# Reading a nanobody interface with arsenate reductase

The target is arsenate reductase from Oxalobacteraceae: MNTDITIYHNPRCTKSREALALLEQYSAQNKLQLHVIDYQKTPLTLAQLQAIQSQLATTVSSMVRDNEAEYAELNLAQADDVALLDAIAAHPKLLQRPIVVYRNRAVIGRPPELVHALFD

The starting binder is a nanobody of 121 residues: QVQLQESGGGLVQAGGSLRLSCTTSGFSRNVALNSWFRQAPGEEREFVGAIVRSSGKTDYADSVKGRFTISRDNAKNTFYLQMNSLKTEDTAVYYCARISLGSPGGFGIVWGQGTQVTVSS

Predicted structure:
Amino acid sequence: MNTDITIYHNPRCTKSREALALLEQYSAQNKLQLHVIDYQKTPLTLAQLQAIQSQLATTVSSMVRDNEAEYAELNLAQADDVALLDAIAAHPKLLQRPIVVYRNRAVIGRPPELVHALFD
Amino acid sequence: QVQLQESGGGLVQAGGSLRLSCTTSGFSRNVALNSWFRQAPGEEREFVGAIVRSSGKTDYADSVKGRFTISRDNAKNTFYLQMNSLKTEDTAVYYCARISLGSPGGFGIVWGQGTQVTVSS
């Protein structure tokens, strides 16, 4: 079982930075590896987004920021799940952040303190 | 459908105490975290504290640490926020939240409706 923590991070997002700070503290205290992925510099593939969706086990719409210009421009309110994930792969800023993954479970850290739910 | 209901809010003088309750109705599975947040007028919702369901470990915002305590009732679907040494800056609407993880249902949040706490000087 993978014991590493992964955060899909946007350094320009306050909530993403706050979640990262909590994870840095937790990982240091528990001697865990923390992987920080800047998903805007290294865009996620459809396959990676499908894996994240599986770990969240929620609706794909929860992974999409509906306040980005591309959401309206691409008519994503009418899109199916595959079209939504394809749009995120093509336009990384559509991804809701931060997303934190630990032991095949994930949360969306909005508010950031929800990351506590991942750790027993 | 799972619903959360806060109670115990009201008006209290600075230095006083209140205990808020959060009662869950409906069937709830895969609960990972119970939490309290608060929101003052014109501000974003602020974390107050949380209790991890499995371990009972708690964490608190620095602004309330040492004054506020979260606890649970073993016989009820209820968790509490004990607020002591209240200050006027504690004035806010207080929300409880239930966070679920894992199958079935995955990540999810349920919020309560909120209860007003007003601390007068």
């Amino acid at each position: 079982m993978n014991t590493d923590i992964t955060i899909y991070h946007n350094p320009r997002c306050t909530k993403s930075r706050e979640a990262l700070a909590l994870l840095e503290q937790y990982s240091a205290q528990n001697k865990l590896q923390l992987h920080v992925i800047d998903y805007q510099k290294t865009p996620l593939t459809l396959a990676q987004l499908q894996a994240i969706q599986s770990q969240l086990a929620t609706t794909v719409s929860s992974m999409v920021r509906d306040n980005e210009a591309e959401y309206a421009e691409l008519n994503l309110a009418q899109a199916d799940d595959v079209a939504l994930l394809d749009a995120i792969a093509a336009h990384p800023k559509l991804l809701q952040r931060p997303i934190v993954v630990y032991r095949n479970r994930a949360v969306i850290g909005r508010p950031p303190e929800l990351v506590h739910a991942l750790f027993d | 459908q799972v619903q959360l209901q806060e109670s115990g809010g009201g008006l209290v003088q600075a230095g006083g105490s209140l205990r808020l309750s959060c009662t869950t109705s409906g069937f709830s599975r895969n609960v990972a975290l119970n939490s309290w947040f608060r929101q003052a007028p014109g501000e974003e919702r602020e974390f107050v504290g949380a209790i991890v369901r499995s371990s009972g470990k708690t964490d608190y915002a620095d602004s309330v640490k040492g004054r506020f305590t979260i606890s649970r009732d073993n016989a009820k679907n209820t968790f509490y926020l004990q607020m002591n040494s209240l200050k006027t800056e504690d004035t806010a609407v207080y929300y409880c939240a239930r966070i679920s993880l894992g199958s079935p249902g995955g990540f999810g949040i349920v919020w309560g409706q909120g209860t007003q706490v007003t601390v007068s000087s």

The site centers on the target's C-terminal end: Pro111, a helix carrying Glu113, Leu114, His116, Ala117 and Leu118, and a tail ending in Asp120. It extends to the strand from Arg105 to Ile108 and the stretch from Leu56 to Thr58. The nanobody meets it with its three binding loops, CDR1 to CDR3, and part of its framework.

Numbering is sequential along each chain and follows no antibody scheme. From here on, residues belong to the binder unless marked as the target's. Every structure and outcome is a computed prediction, with no affinity measurement behind it. Each variant is made from and compared with the best design so far, called the reference.

## CDR2 and the target's tail

What happens when Val52→His, Ser54→Arg and Phe107→Leu come together? In CDR2, Val52 grazes the target's tail and Ser54 hydrogen-bonds to target Asp120. In CDR3, Phe107 lies against target Leu56, Thr58, Val107, Ile108 and Leu114, and shares a backbone hydrogen bond with that Leu56.

Result: The variant ranks worse. His52 and Arg54 both contact target Asp120, but Leu107 keeps only target Leu114, and Asp59 loses a hydrogen bond to target His116. The missing ring is a plausible cause, though the mutations are not separated here.

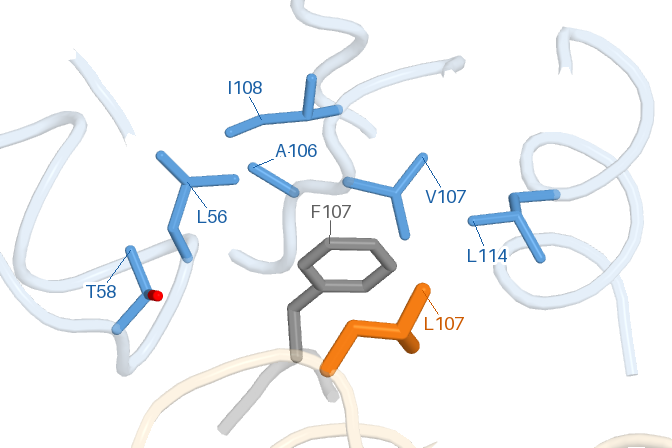
Phe107→Leu near target Leu56, Val107 and Leu114, with the old side chain gray, the new one orange and target residues blue. Dashes in these pictures mark polar contacts in a single prediction; the description keeps to bonds found in a majority of the models.

What does Ser54→Arg do alone, replacing the serine that bonds to target Asp120?

Result: Predicted binding is improved, and this becomes the reference. Arg54 only brushes target Asp120, so the contacts do not explain the gain.

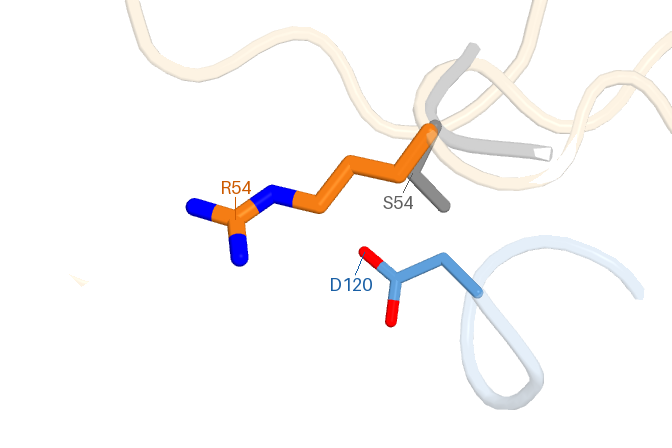
Ser54→Arg beside target Asp120.

Val52 now rests against target Asp120. How does the small, polar replacement Val52→Ser fare?

Result: It is disfavored by the calculation. Ser52 hardly reaches target Asp120, suggesting that it gives up useful contact without gaining a hydrogen bond.

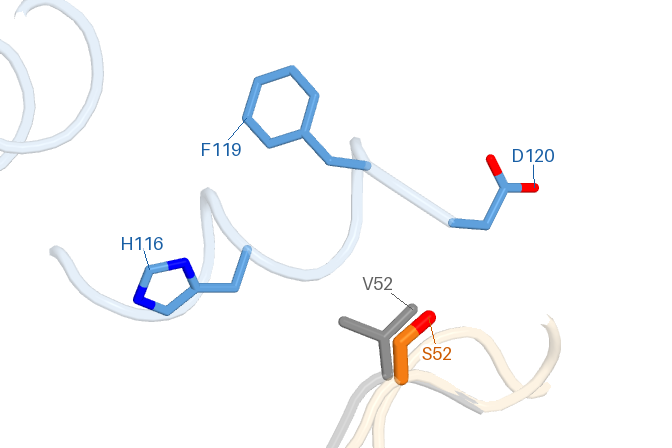
Val52→Ser near target His116, Phe119 and Asp120.

What about Val52→Leu, a larger hydrocarbon at that same contact with target Asp120?

Result: Predicted affinity is lower. Leu52 keeps the contact and Ser55 gains hydrogen bonds to that aspartate, but Asp59 no longer packs against target His116, nor Phe107 against target Thr58. The added bulk may shift how the binder sits.

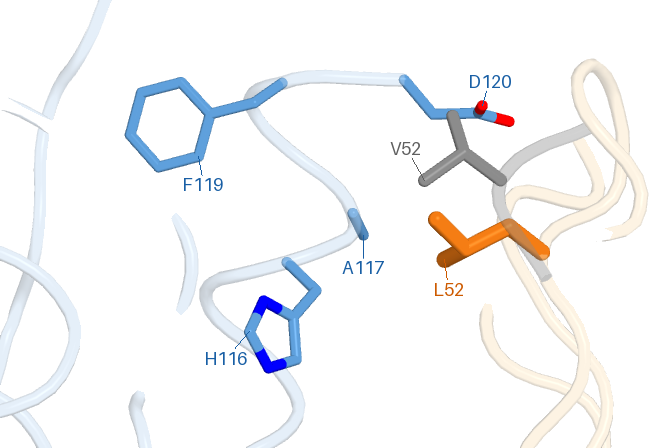
Val52→Leu near target His116, Ala117, Phe119 and Asp120.

Arg54 only skims target Asp120. What follows if Arg54→Gly removes its side chain?

Result: Predicted binding is essentially unchanged, and the reference keeps Arg54. Gly54 makes similarly faint contact. Since glycine does about as well, the earlier gain over serine probably does not depend on positive charge.

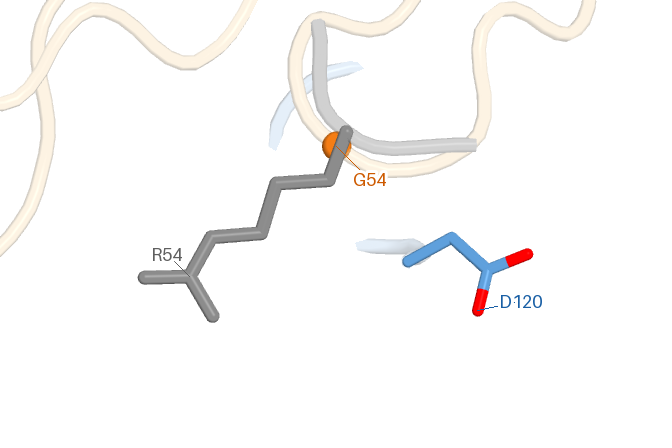
Arg54→Gly beside target Asp120.

## CDR1 and CDR3 against the helix and strand

Ala32 in CDR1 sits against target Ala117. What is the effect of Ala32→Trp?

Result: The variant ranks far worse. The calculation finds no reliable bound arrangement, so no new contacts can be read. Tryptophan may simply be too large for a position this close to the helix.

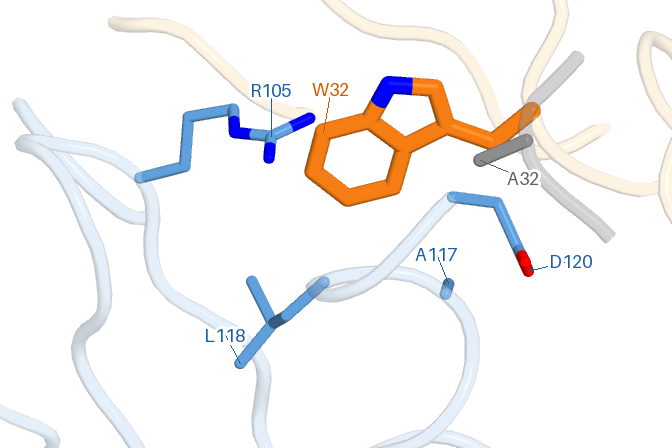
Ala32→Trp near target Arg105, Ala117 and Leu118.

How does Phe107→Leu fare alone, replacing the ring that spans target Leu56, the strand and Leu114?

Result: Predicted affinity is much lower, and the binder's placement is again uncertain. Leucine is hydrophobic too, so the ring's size and flat shape probably matter beyond its greasiness.

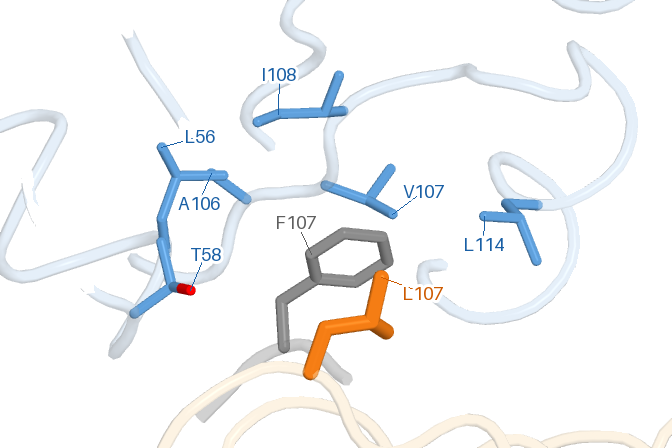
Phe107→Leu among target Leu56, Thr58, Val107, Ile108 and Leu114.

What if CDR3 takes Leu101→Ile, Gly106→Leu and Phe107→Glu? Leu101 contacts target Arg105, Val107, Ala117 and Leu118, Gly106 grazes target Leu56 and Ala57, and Phe107 covers its largely nonpolar patch.

Result: The calculation strongly disfavors the combination. Ile101 keeps the same partners, Leu106 finds no lasting contact, and Glu107 makes only a hydrogen bond to target Thr58. A carboxylate is costly to bury among hydrocarbons, which makes Glu107 the leading suspect.

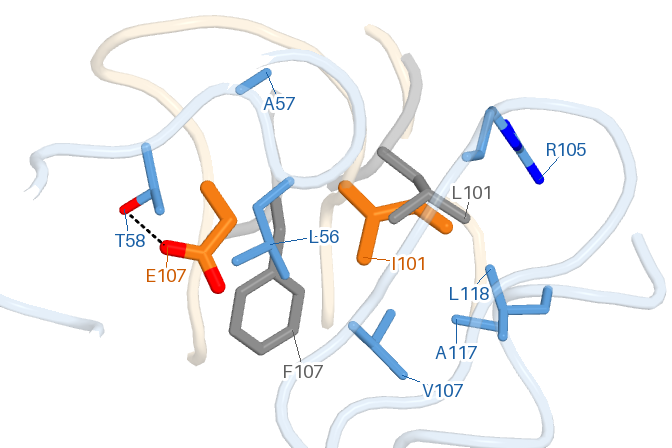
Leu101→Ile and Phe107→Glu near target Thr58, Arg105, Val107 and Leu118.

And if Leu101→Ile comes with Ala32→Ser and Asp59→Asn? Leu101 bridges the target's strand and helix, Ala32 touches target Ala117, and Asp59 in CDR2 both packs against and hydrogen-bonds to target His116.

Result: This variant ranks better, and all three mutations enter the reference. Each new residue keeps its predecessor's packing partners, although Asn59 lacks the hydrogen bond. The Ser55 backbone gains a bond to target Asp120, while Phe107 loses touch with target Thr58. These modest changes may refine the fit, but none can be credited individually.

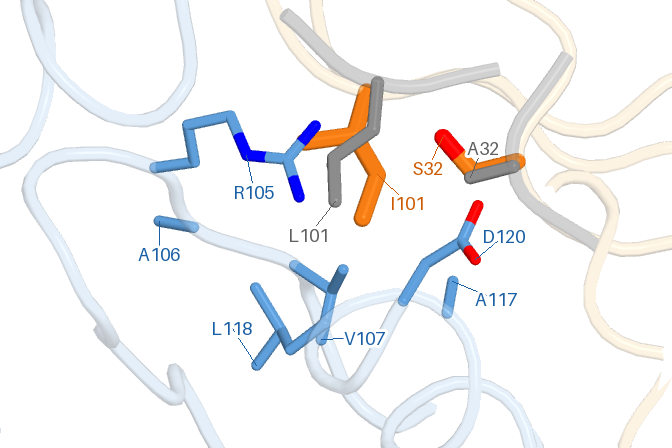
Leu101→Ile and Ala32→Ser near target Arg105, Val107, Ala117 and Leu118.

What comes of Ile101→Leu, Gly106→Gln and Phe107→Leu? Ile101 lies across the target's strand and helix, Gly106 skims target Leu56 and Ala57, and Phe107 contacts target Leu56, Val107, Ile108 and Leu114.

Result: Predicted binding is greatly reduced. Leu101 adds a backbone hydrogen bond to target Arg105 and Gln106 meets target Thr58, but Leu107 retains only target Leu114. The additions apparently cannot make up for the ring.

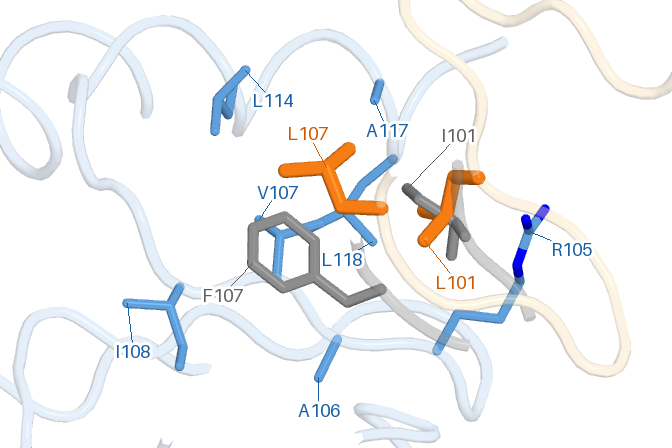
Ile101→Leu and Phe107→Leu near target Arg105, Val107 and Leu114.

Phe107 supplies both broad packing and a backbone bond to target Leu56. How does Phe107→Thr, with its short, branched side chain, compare?

Result: It ranks worse. Thr107 has only glancing contacts and loses that bond. The backbones of Gly105 and Gly106 bond to that of target Ala57 instead, suggesting that the loop resettles without recovering its packing.

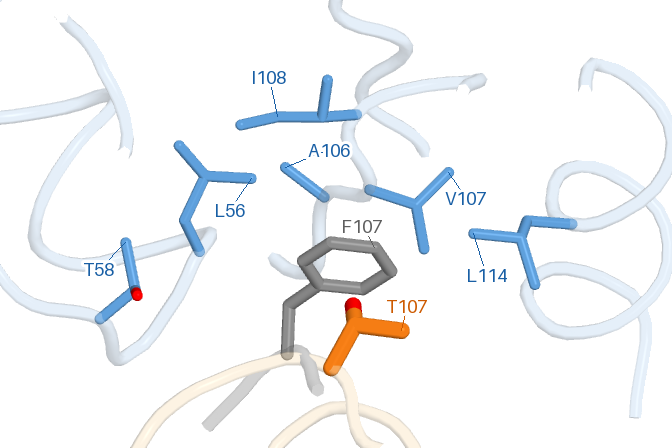
Phe107→Thr near target Leu56, Ala106, Val107 and Leu114.

What does Phe107→Leu do alone in the current reference, where the ring still reaches from target Leu56 to Leu114?

Result: Predicted affinity is lower, though the penalty is less severe than in the earlier reference. Leu107 touches only target Leu114, and Gly106 gains a backbone bond to target Ala57. Leucine seems too small to span the patch.

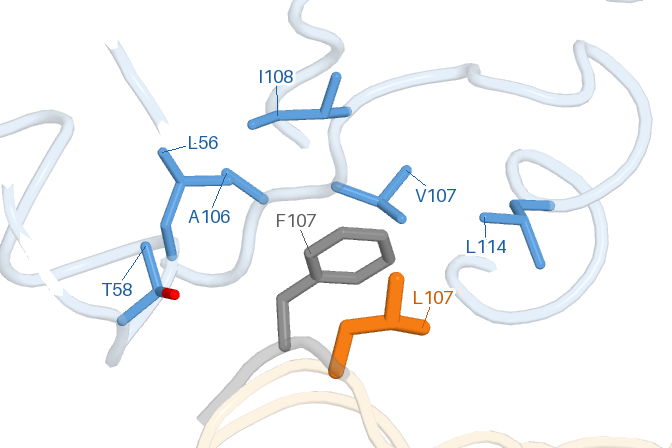
Phe107→Leu near target Leu56, Val107, Ile108 and Leu114.

## The tail, the helix and the loops around them

Val52 leans on target Asp120. What happens with the long, positively charged replacement Val52→Arg?

Result: It is favored by the calculation and becomes the reference. Arg52 still packs against target Asp120, and adds hydrogen bonds to target Tyr26 and the backbone of target Phe119. Ser55 and the Arg53 backbone also gain bonds to that aspartate. Arginine probably helps by combining reach with hydrogen-bond donors, which neither serine nor leucine does.

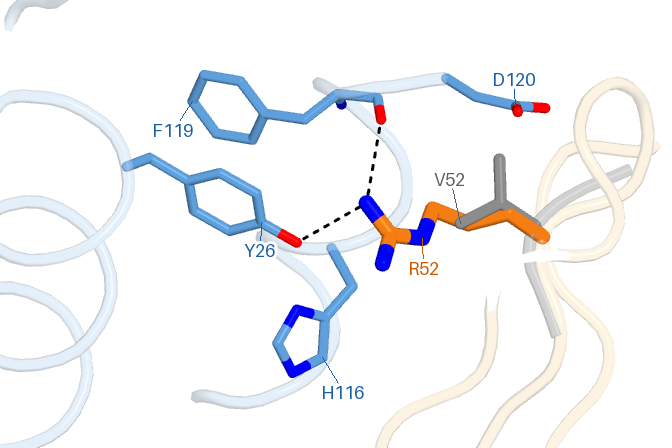
Val52→Arg near target Tyr26, His116, Phe119 and Asp120.

How do Gly106→Gln, Phe107→Leu and Ile109→Leu fare together? Gly106 lightly touches target Leu56 through Thr58, Phe107 covers its patch, again including target Thr58, and Ile109 rests on target Leu114.

Result: The variant ranks far worse. Neither Gln106 nor Leu107 holds a consistent contact, and Leu109 only grazes the target. Ile101 picks up target Val107, but Arg52 loses its bond to target Tyr26. This end of CDR3 appears to loosen, with effects reaching CDR2.

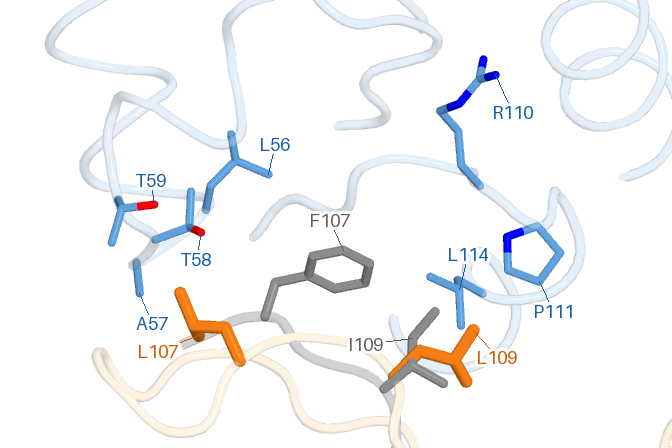
Phe107→Leu and Ile109→Leu near target Leu56, Pro111 and Leu114, with the old binder laid onto the new pose.

Arg53 bonds to target Asp120 through its backbone. What does Arg53→Ile change?

Result: It ranks about the same, so Arg53 stays. Ile53 makes the same bond, and Ser32 gains one to the backbone of target Ala117. A main-chain contact can survive a very different side chain, which likely explains the tolerance.

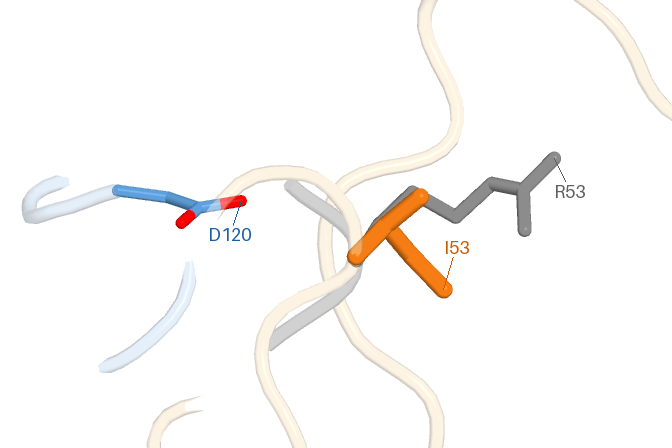
Arg53→Ile beside target Asp120.

What about Arg52→Pro, Ile99→Val and Phe107→Tyr? Arg52 engages target Tyr26, Phe119 and Asp120, Ile99 touches target Leu114, and Phe107 spans the nonpolar patch.

Result: Predicted binding is reduced. Tyr107 keeps most of the ring's contacts and adds a hydrogen bond to the backbone of target Ile108, while Val99 meets target Ala117 instead. Pro52 cannot donate arginine's hydrogen bonds, and Ser55 loses one to target Asp120. The CDR2 losses may be responsible, leaving tyrosine's own effect unknown.

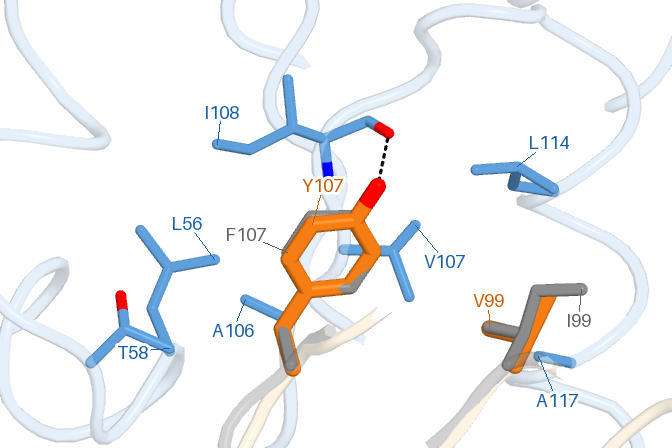
Phe107→Tyr and Ile99→Val near target Leu56, Ile108, Leu114 and Ala117.

Leu33 in CDR1 lies against target His116 and Ala117. How does the swap to its isomer, Leu33→Ile, turn out?

Result: Predicted affinity is much lower. Ile33 keeps both partners and Ile101 gains target Val107, yet Arg52 loses its bonds to target Tyr26 and Phe119. Branching nearer the backbone may disturb the fit that positions Arg52.

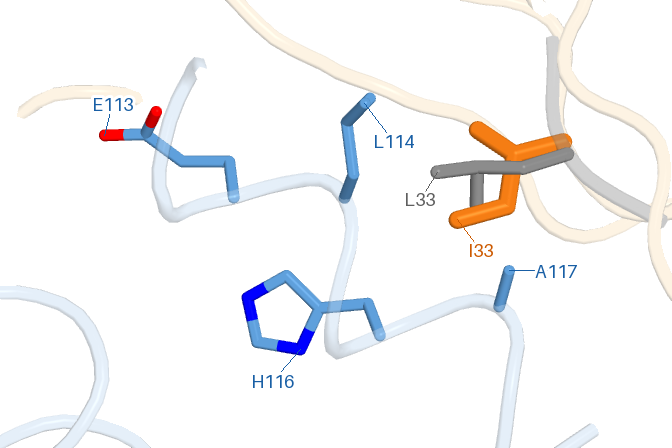
Leu33→Ile near target Glu113, His116 and Ala117.

What follows from Arg52→Lys, Asn59→Pro and Gly106→Tyr? Arg52 bonds to target Tyr26 and Phe119, Asn59 rests on target His116, and Gly106 brushes target Leu56 through Thr58.

Result: The combination is disfavored by the calculation. Lys52 keeps the bond to target Phe119 but not to target Tyr26, Pro59 still meets target His116, and Tyr106 finds no stable partner. Phe107, though unchanged, loses target Leu56 and Val107. Glycine's flexibility may help seat the neighboring ring, but no variant tests that alone.

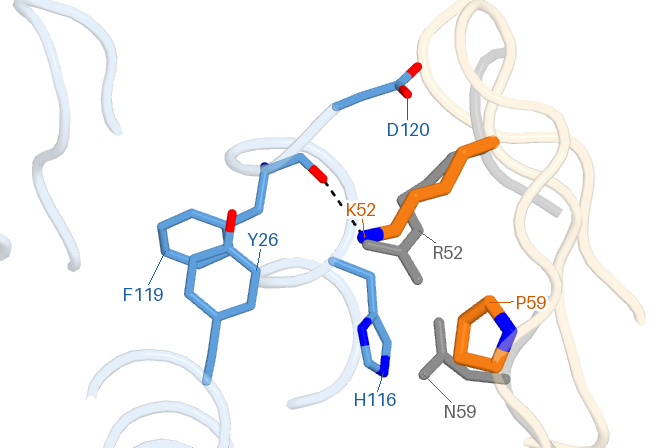
Arg52→Lys and Asn59→Pro near target Tyr26, His116, Phe119 and Asp120.

## The whole interface

The best design carries Ala32→Ser, Val52→Arg, Ser54→Arg, Asp59→Asn and Leu101→Ile. It ranks far better than the start, and its interface is predicted with confidence.

Its sequence is: QVQLQESGGGLVQAGGSLRLSCTTSGFSRNVSLNSWFRQAPGEEREFVGAIRRRSGKTNYADSVKGRFTISRDNAKNTFYLQMNSLKTEDTAVYYCARISIGSPGGFGIVWGQGTQVTVSS

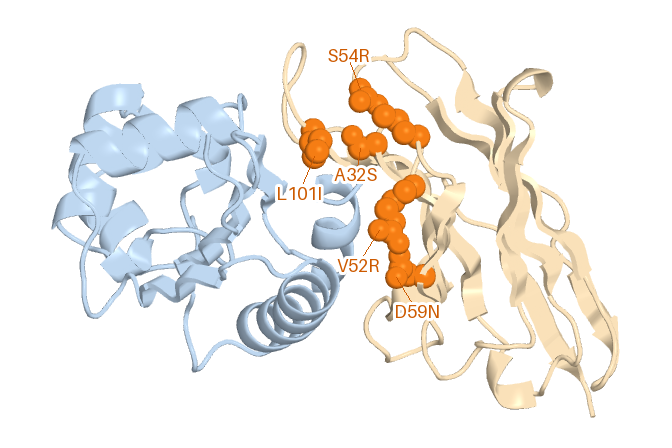
The final complex, with the target pale blue, the binder pale orange and the side chains that differ from the start as orange spheres.

The predictions favor an aromatic anchor at binder position 107, where phenylalanine links the target's Leu56, strand and helix. Ile99, Ile101 and Ile109 extend that nonpolar surface, and framework Phe37 and Phe47 cover target Pro111 and Glu113. Against the helix, the favored design has leucine at 33 and a small residue at 32. At the tail, the predictions favor arginine at 52, reaching target Tyr26 and Phe119 while residues 53 to 55 hold target Asp120 largely through their backbones. Positions 53 and 54 allow some variety, although serine at 54 ranks below arginine.

The predictions argue against leucine, threonine or glutamate at 107, tryptophan at 32, isoleucine at 33, and serine or leucine at 52. Keeping Gly106 is also the cautious choice, since every variant that replaces it ranks worse, though always alongside other mutations.